# Side-chain replacements in a minibinder against a head-to-tail stopper

The target is a head-to-tail stopper protein from Longispora, or possibly one domain of it. The binding site combines several strands, which present aromatic side chains, with the N-terminus and nearby loops.

Target sequence: MILPHTLTVHYSEASLDPDGNPVRRPGPVGVDVAAFVQPHRTREAGDGPGSDEQLVAYLDGDAAQLDAWSAAVSDGVRFELLGPAQRHGSPDQTVAYWRVILRRAR

Starting minibinder, 72 residues: SPSSYEEDREIAIAYFEHVLENNQKALARAEAELEAAREAGDYEAEAEAEAQIEIARRNIKDVREILEELRS

In silico complex, binder last:
Amino acid sequence: MILPHTLTVHYSEASLDPDGNPVRRPGPVGVDVAAFVQPHRTREAGDGPGSDEQLVAYLDGDAAQLDAWSAAVSDGVRFELLGPAQRHGSPDQTVAYWRVILRRAR
Amino acid sequence: SPSSYEEDREIAIAYFEHVLENNQKALARAEAELEAAREAGDYEAEAEAEAQIEIARRNIKDVREILEELRS
Repeated sequence: MILPHTLTVHYSEASLDPDGNPVRRPGPVGVDVAAFVQPHRTREAGDGPGSDEQLVAYLDGDAAQLDAWSAAVSDGVRFELLGPAQRHGSPDQTVAYWRVILRRAR
Repeated sequence: SPSSYEEDREIAIAYFEHVLENNQKALARAEAELEAAREAGDYEAEAEAEAQIEIARRNIKDVREILEELRS
């Protein structure tokens, strides 16, 4: 089974800020990951369109760890992560997925 | 298009139903291992089985919430 959407992810890489200090930033190369992406909602919270747009993304469990300094592109729009992707999988490892919350980049 | 989203949602539901089913099987296996460990007095096996039960229960809860949202 393969998730039906594609999320283009830019895994973080070591870099330097303008003052020469080490930082982590999204790399320039996008990698396509099978996903399911939808507007982010909680049972107790309503989201109005036009504020900070957030998505929830469920990613193929075979994908590499996506940390908080990575970026994602969905439908040509760039998003930041609200934390590292969290992996969920059965103990026998036959099926797993990642879950991550995305916020539209400025 | 709206029909494309509905097809994608159905694929995602099937995907997470498969995840749910696998975790339910993992839970049943871990519960059997716990019973056997207790009968054998094997404290290490008991602790491992209890950890697996908690993992499977948490995964089942999380996936059920995803499915509820997808089906709403």

All structures and binding effects described here are computed, not measured.

The binder meets the target with two helices. Helix 1 runs from the target's N-terminal residues, past F36, Y58 and Y97, to the loop spanning S90 to V95. Helix 2 returns from the target's P91 toward F36. Each mutant is made from the best design so far and compared with it, and every replacement is in the binder.

## A12V

The A12V change is predicted to hurt binding badly. The binder's A12, in helix 1, rests against the target's F36, but with valine the complex cannot be modelled reliably. Valine branches right beside the backbone, which may suit neither the helix nor the space next to the ring. The starting design stays.

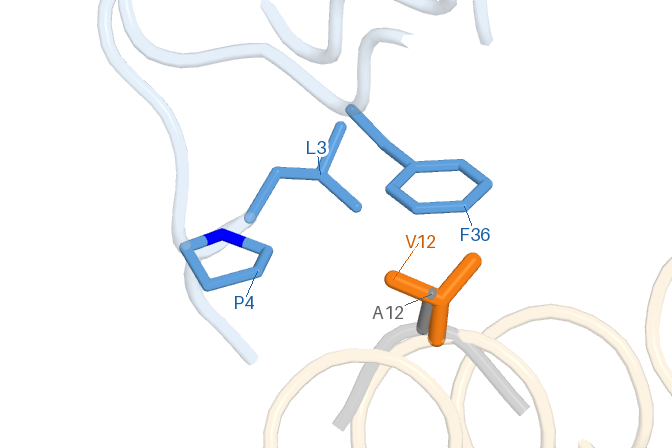
A12V near target residues L3, P4 and F36, with the old side chain gray, the new one orange and the target's residues blue. The close-ups each come from a single predicted structure, whose polar contacts are dashed; the text follows the consensus of the predictions, so the two can differ.

## D62A/I66M

Consider D62A/I66M. Relative to the starting design, predicted affinity is sharply lowered. In helix 2, D62 only grazes the target's H88 and Y97, while I66 lies against its Y58 and Y97. The mutant has no dependable placement. Flexible methionine may fit the tyrosines less well than isoleucine, but the replacements cannot be judged separately, and neither is kept.

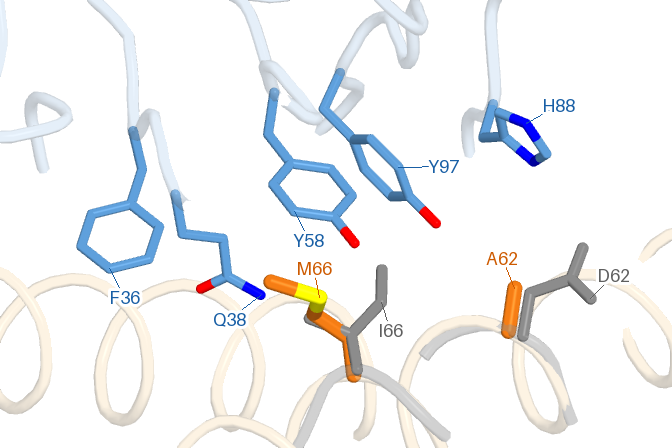
D62A/I66M laid onto the earlier design's pose, with target residues F36, Q38, Y58, H88 and Y97.

## D62E/E69R

The D62E/E69R mutant's predicted binding underperforms the starting design. Both positions are marginal, with D62 near the target's H88 and Y97, and E69 brushing its Q38, P39 and R41. One replacement lengthens an acid and the other reverses a charge. The mutant's position on the target is uncertain, so contacts cannot explain the loss. The pair is dropped.

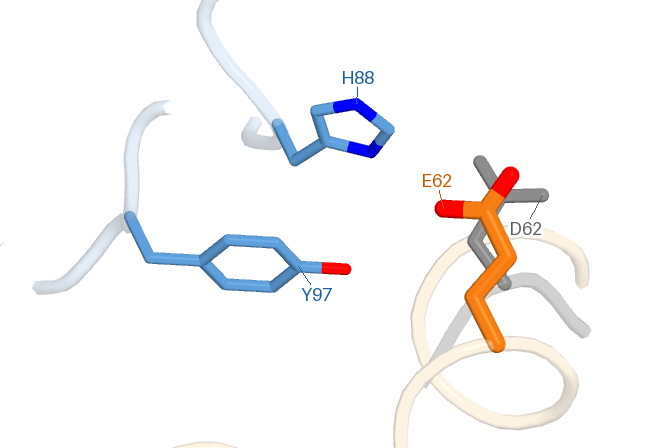
D62E beside target residues H88 and Y97.

## N23F

If N23F is engineered into this binder, the target is predicted to find it a far tighter partner. N23, in helix 1, touches the target's S90, whereas phenylalanine reaches G89 and A96. Glycine and alanine leave room for a flat ring to approach the backbone, so the gain plausibly comes from burying nonpolar surface that asparagine cannot cover. This mutant becomes the best design so far.

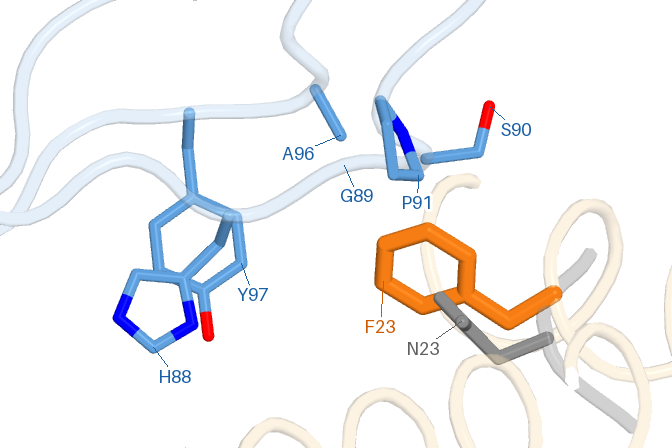
N23F with target residues H88, G89, S90, P91, A96 and Y97.

## E69R

As far as predicted binding goes, E69R alone is neutral. E69 scarcely reaches the target's Q38, and arginine finds no lasting partner, although the binder's Y15 now meets the target's D60. Charge seems to matter little here. That casts some suspicion on D62E in the earlier pair, though that mutant lacked F23. E69 is retained.

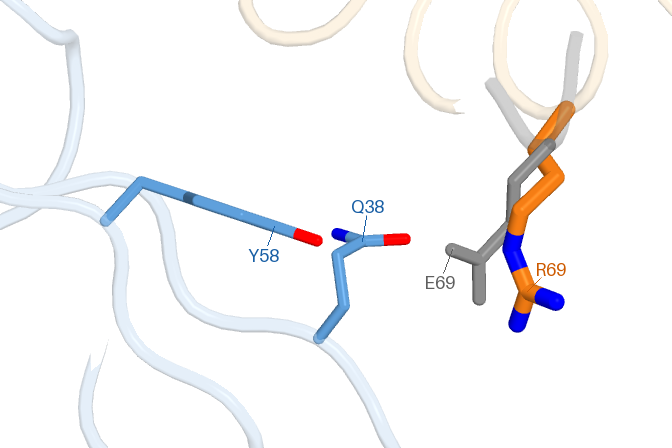
E69R near target residues Q38 and Y58.

## A12L

The A12L change hurts predicted binding. Leucine keeps alanine's contact with the target's F36 and adds P4. The binder's F16 also gains F36, and its E69 hydrogen bonds to Q38. However, the binder's D8 loses its packing and hydrogen bond with the target's H5.

Extra bulk may disturb the fit of this end of helix 1. Leucine costs less than the smaller valine did in the starting design, so shape probably matters as well as size. Alanine stays.

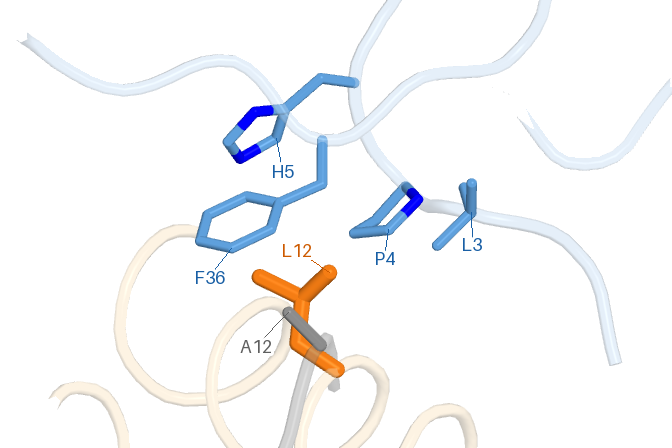
A12L among target residues L3, P4, H5 and F36.

## N22K

Consider N22K. Relative to the best design so far, predicted affinity is raised. With F23 next to it, N22 has no persistent target contact, whereas lysine lies against the target's V95. Lysine's long hydrocarbon stem can cover a nonpolar side chain while its charge stays in water, a likely advantage at the interface rim. N22K is carried forward with N23F.

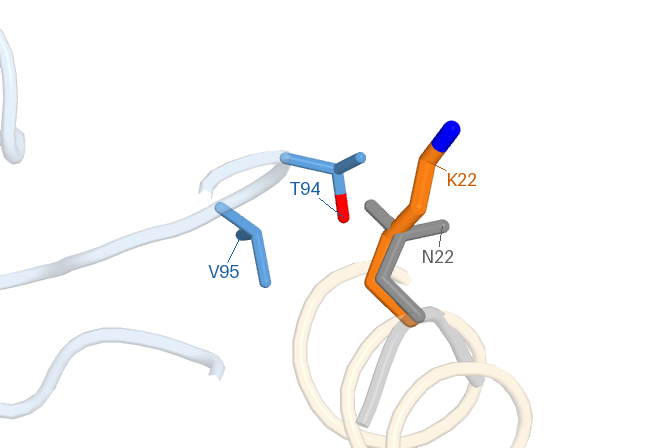
N22K beside target residues T94 and V95.

## A30F

The A30F mutant's computed binding underperforms the best design so far. Neither side chain at this helix 1 position holds on to the target, so any effect appears indirect. The binder's V19 and K22 lose the target's V95, and F23 trades S90 for A96. New contacts from the binder's Y15 to the A96 backbone and from D62 to H88 apparently do not compensate. A30 is kept.

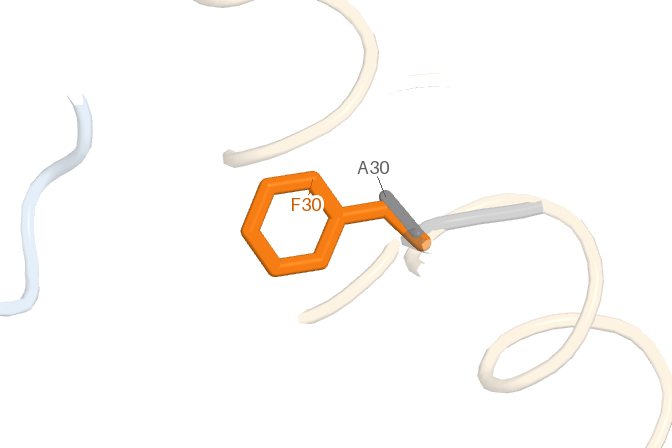
A30F, with no target residue close enough to be drawn.

## Y5W/Y15N

With Y5W/Y15N engineered in, the target is expected to find the binder a much looser partner. Y5 only skims the target's Q38, while tryptophan settles against F36 and Q38. Y15 covers the target's M1 and L3 and hydrogen bonds to D60. Asparagine keeps M1 and picks up I2, including a backbone hydrogen bond, but gives up L3 and D60. The binder's H18 also loses M1.

Removing a ring that offers both nonpolar cover and a hydroxyl is a plausible cause, although neither replacement is tested alone. Both are discarded.

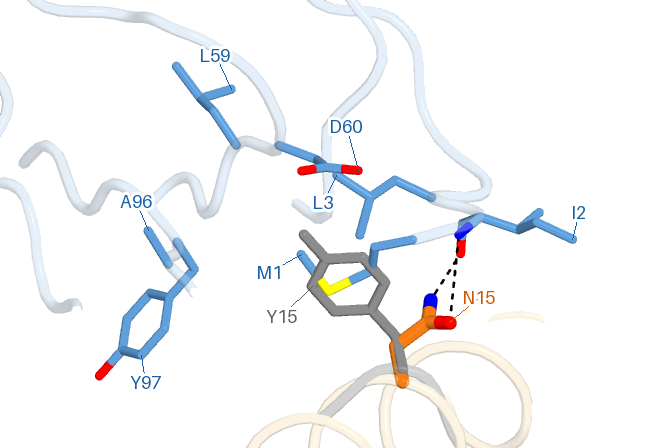
Y15N with target residues M1, I2, L3, L59, D60, A96 and Y97.

## Q52H/N59H

For predicted binding, Q52H/N59H is beneficial. Both positions are in helix 2. H52 sits against the target's P91, as glutamine did. H59 preserves asparagine's hydrogen bond to the target's G89 backbone and adds packing against H88.

Histidine can supply a polar bond and a flat packing surface together. Position 59 shows the clearer change, but the credit belongs to the pair, and both join the best design so far.

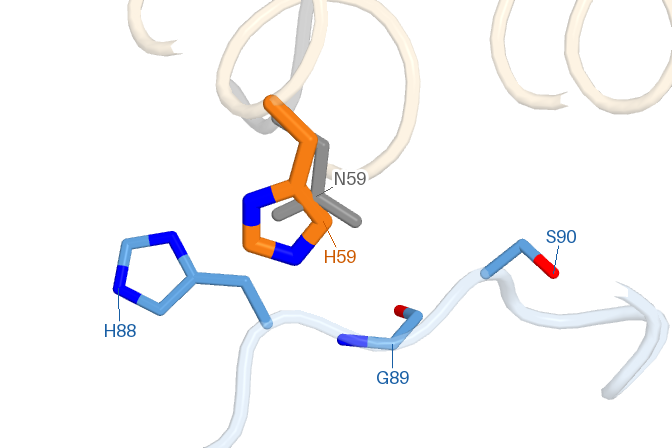
N59H beside target residues H88, G89 and S90.

## F23Y/L70Y

The F23Y/L70Y change is predicted to weaken binding greatly. In the current design, F23 nestles among the target's G89, S90, V95 and Y97, and L70 touches its F36. No trustworthy bound structure emerges with the tyrosines. A buried hydroxyl at 23 or excess bulk at 70 could be responsible. Neither is adopted.

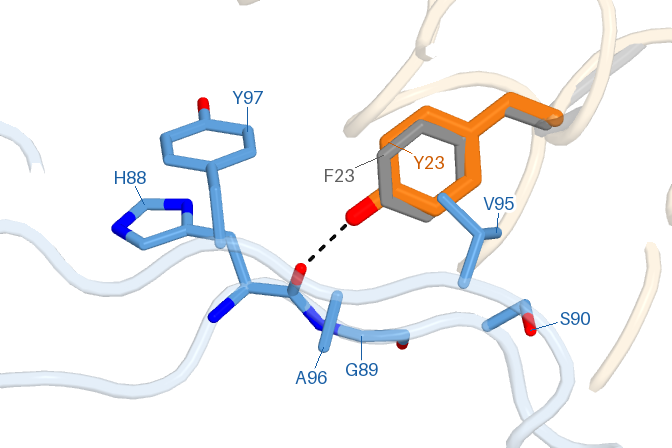
F23Y among target residues H88, G89, S90, V95, A96 and Y97.

## I11T/F23H

Consider I11T/F23H. Predicted affinity falls far below that of the best design so far. Threonine still touches the target's P4, as isoleucine did. H23 keeps the target's S90 and V95 but loses G89 and Y97, while the binder's A14 gains M1. Both side chains become smaller and more polar, so poorer nonpolar burial at either could explain the drop. I11 and F23 stay.

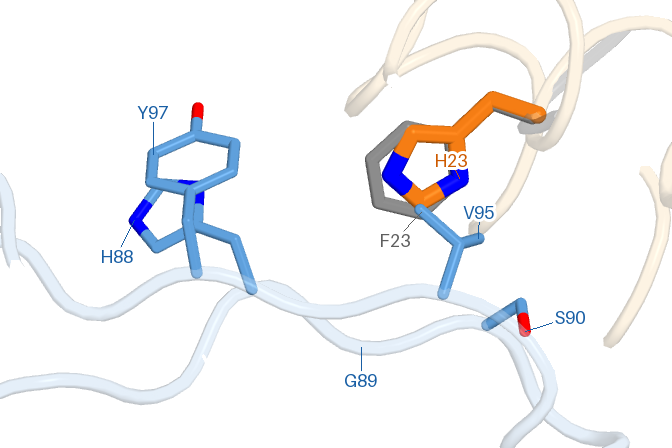
F23H with target residues H88, G89, S90, V95 and Y97.

## D62M/V63F

In modelled binding, the D62M/V63F mutant falls well short of the best design so far. D62 is at the fringe of the target's H88 and Y97, and V63 lies directly against Y97. The mutant cannot be placed with confidence. Phenylalanine may crowd that tyrosine, though every mutant that replaces D62 also fares poorly, always alongside another change. The pair is dropped.

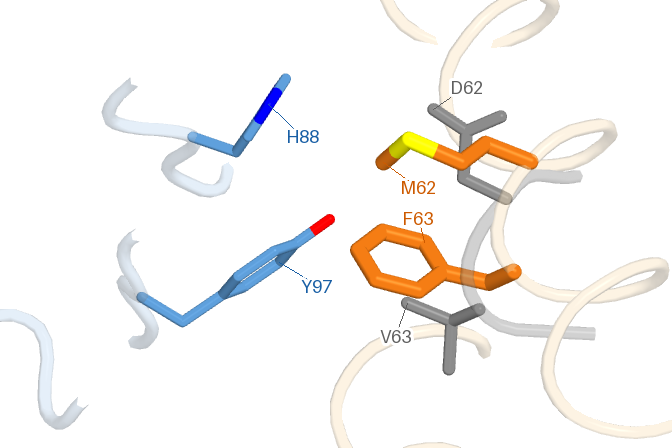
D62M/V63F near target residues H88 and Y97.

## D8F

If D8F is introduced, the target is predicted to find the binder a looser partner. Phenylalanine keeps aspartate's packing on the target's P4 and H5 but cannot make its hydrogen bond to H5. Elsewhere, the binder's V19 loses V95, while A14 gains M1 and R29 bonds to T94. As with A12L, the H5 bond disappears in a poorer design, suggesting that it matters. D8 is retained.

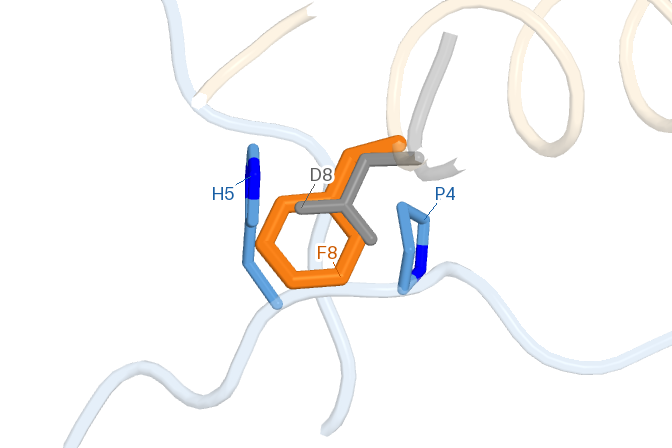
D8F beside target residues P4 and H5.

## A14R/I66V

As far as computed binding goes, A14R/I66V is neutral. Arginine turns alanine's glancing contact with the target's M1 into real packing. The shorter valine keeps the target's Y58 but no longer reaches Y97, and the binder's H59 loses its bond to G89. Gains and losses may cancel, and the best design so far is unchanged.

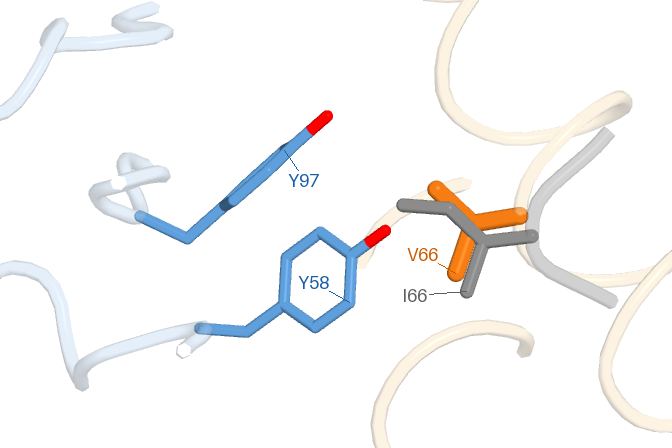
I66V near target residues Y58 and Y97.

## A12S/R29P

The A12S/R29P change severely hurts predicted binding. Serine touches the target's F36, as alanine does. Proline loses R29's packing and salt bridge with the target's D92, and contact with P91 shifts from the binder's I55 to A56. Proline also tends to disrupt helices, making it a likely contributor, but a polar serine against F36 may cost something too. Neither is kept.

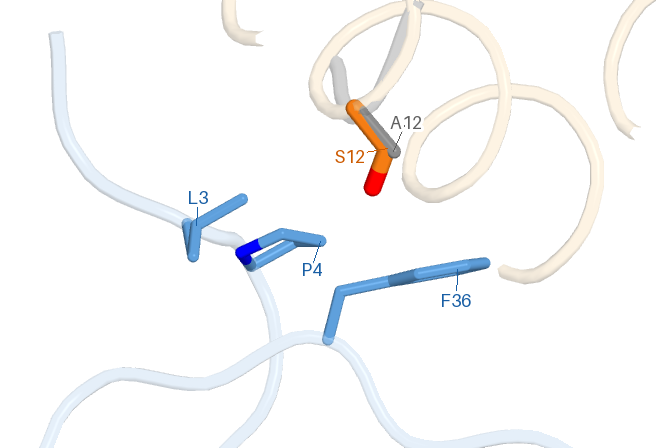
A12S near target residues L3, P4 and F36.

## The resulting design

The best design overall is N22K/N23F/Q52H/N59H. Its interface is modelled with confidence, and it is predicted to bind far better than the start.

Final sequence: SPSSYEEDREIAIAYFEHVLEKFQKALARAEAELEAAREAGDYEAEAEAEAHIEIARRHIKDVREILEELRS

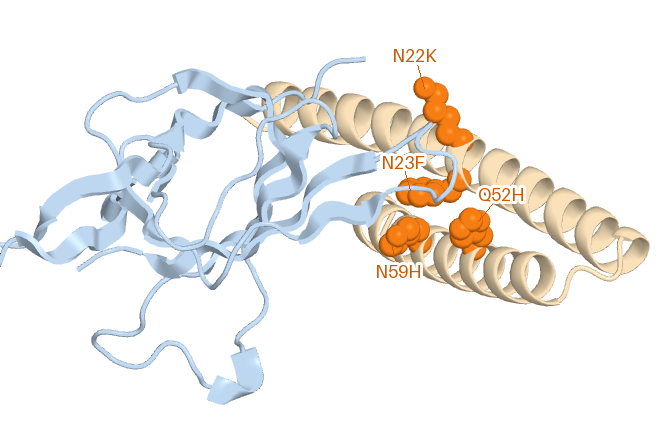
The whole final complex, with the target pale blue, the binder pale orange and the side chains that differ from the start as orange spheres.

## What this target wants from a binder

The predictions favor a nonpolar center. The binder's F16, V19, V63 and I66 cover the target's Y97, with F16 and I66 also on Y58, while A12 and L70 meet F36. Alanine is the preferred residue among those tried at 12.

Along the target's stretch from H88 to Y97, they favor phenylalanine at binder position 23, the clearest single gain, and a long side chain such as lysine at 22 to cover V95. Histidines at 52 and 59 are favored as a pair, and R29 supplies a positive charge for the target's D92.

At the target's N-terminus, the favored arrangement has a hydrogen-bonding aspartate at 8 for H5, a nonpolar I11 on P4, and a tyrosine at 15 that covers M1 and L3 while bonding to D60.

The predictions argue against larger side chains at 12 and aromatic replacements at 8 or 30. From paired replacements only, they also caution against polar rings at 23, a small residue at 15, proline at 29, changes to D62 and added bulk at 63 or 70.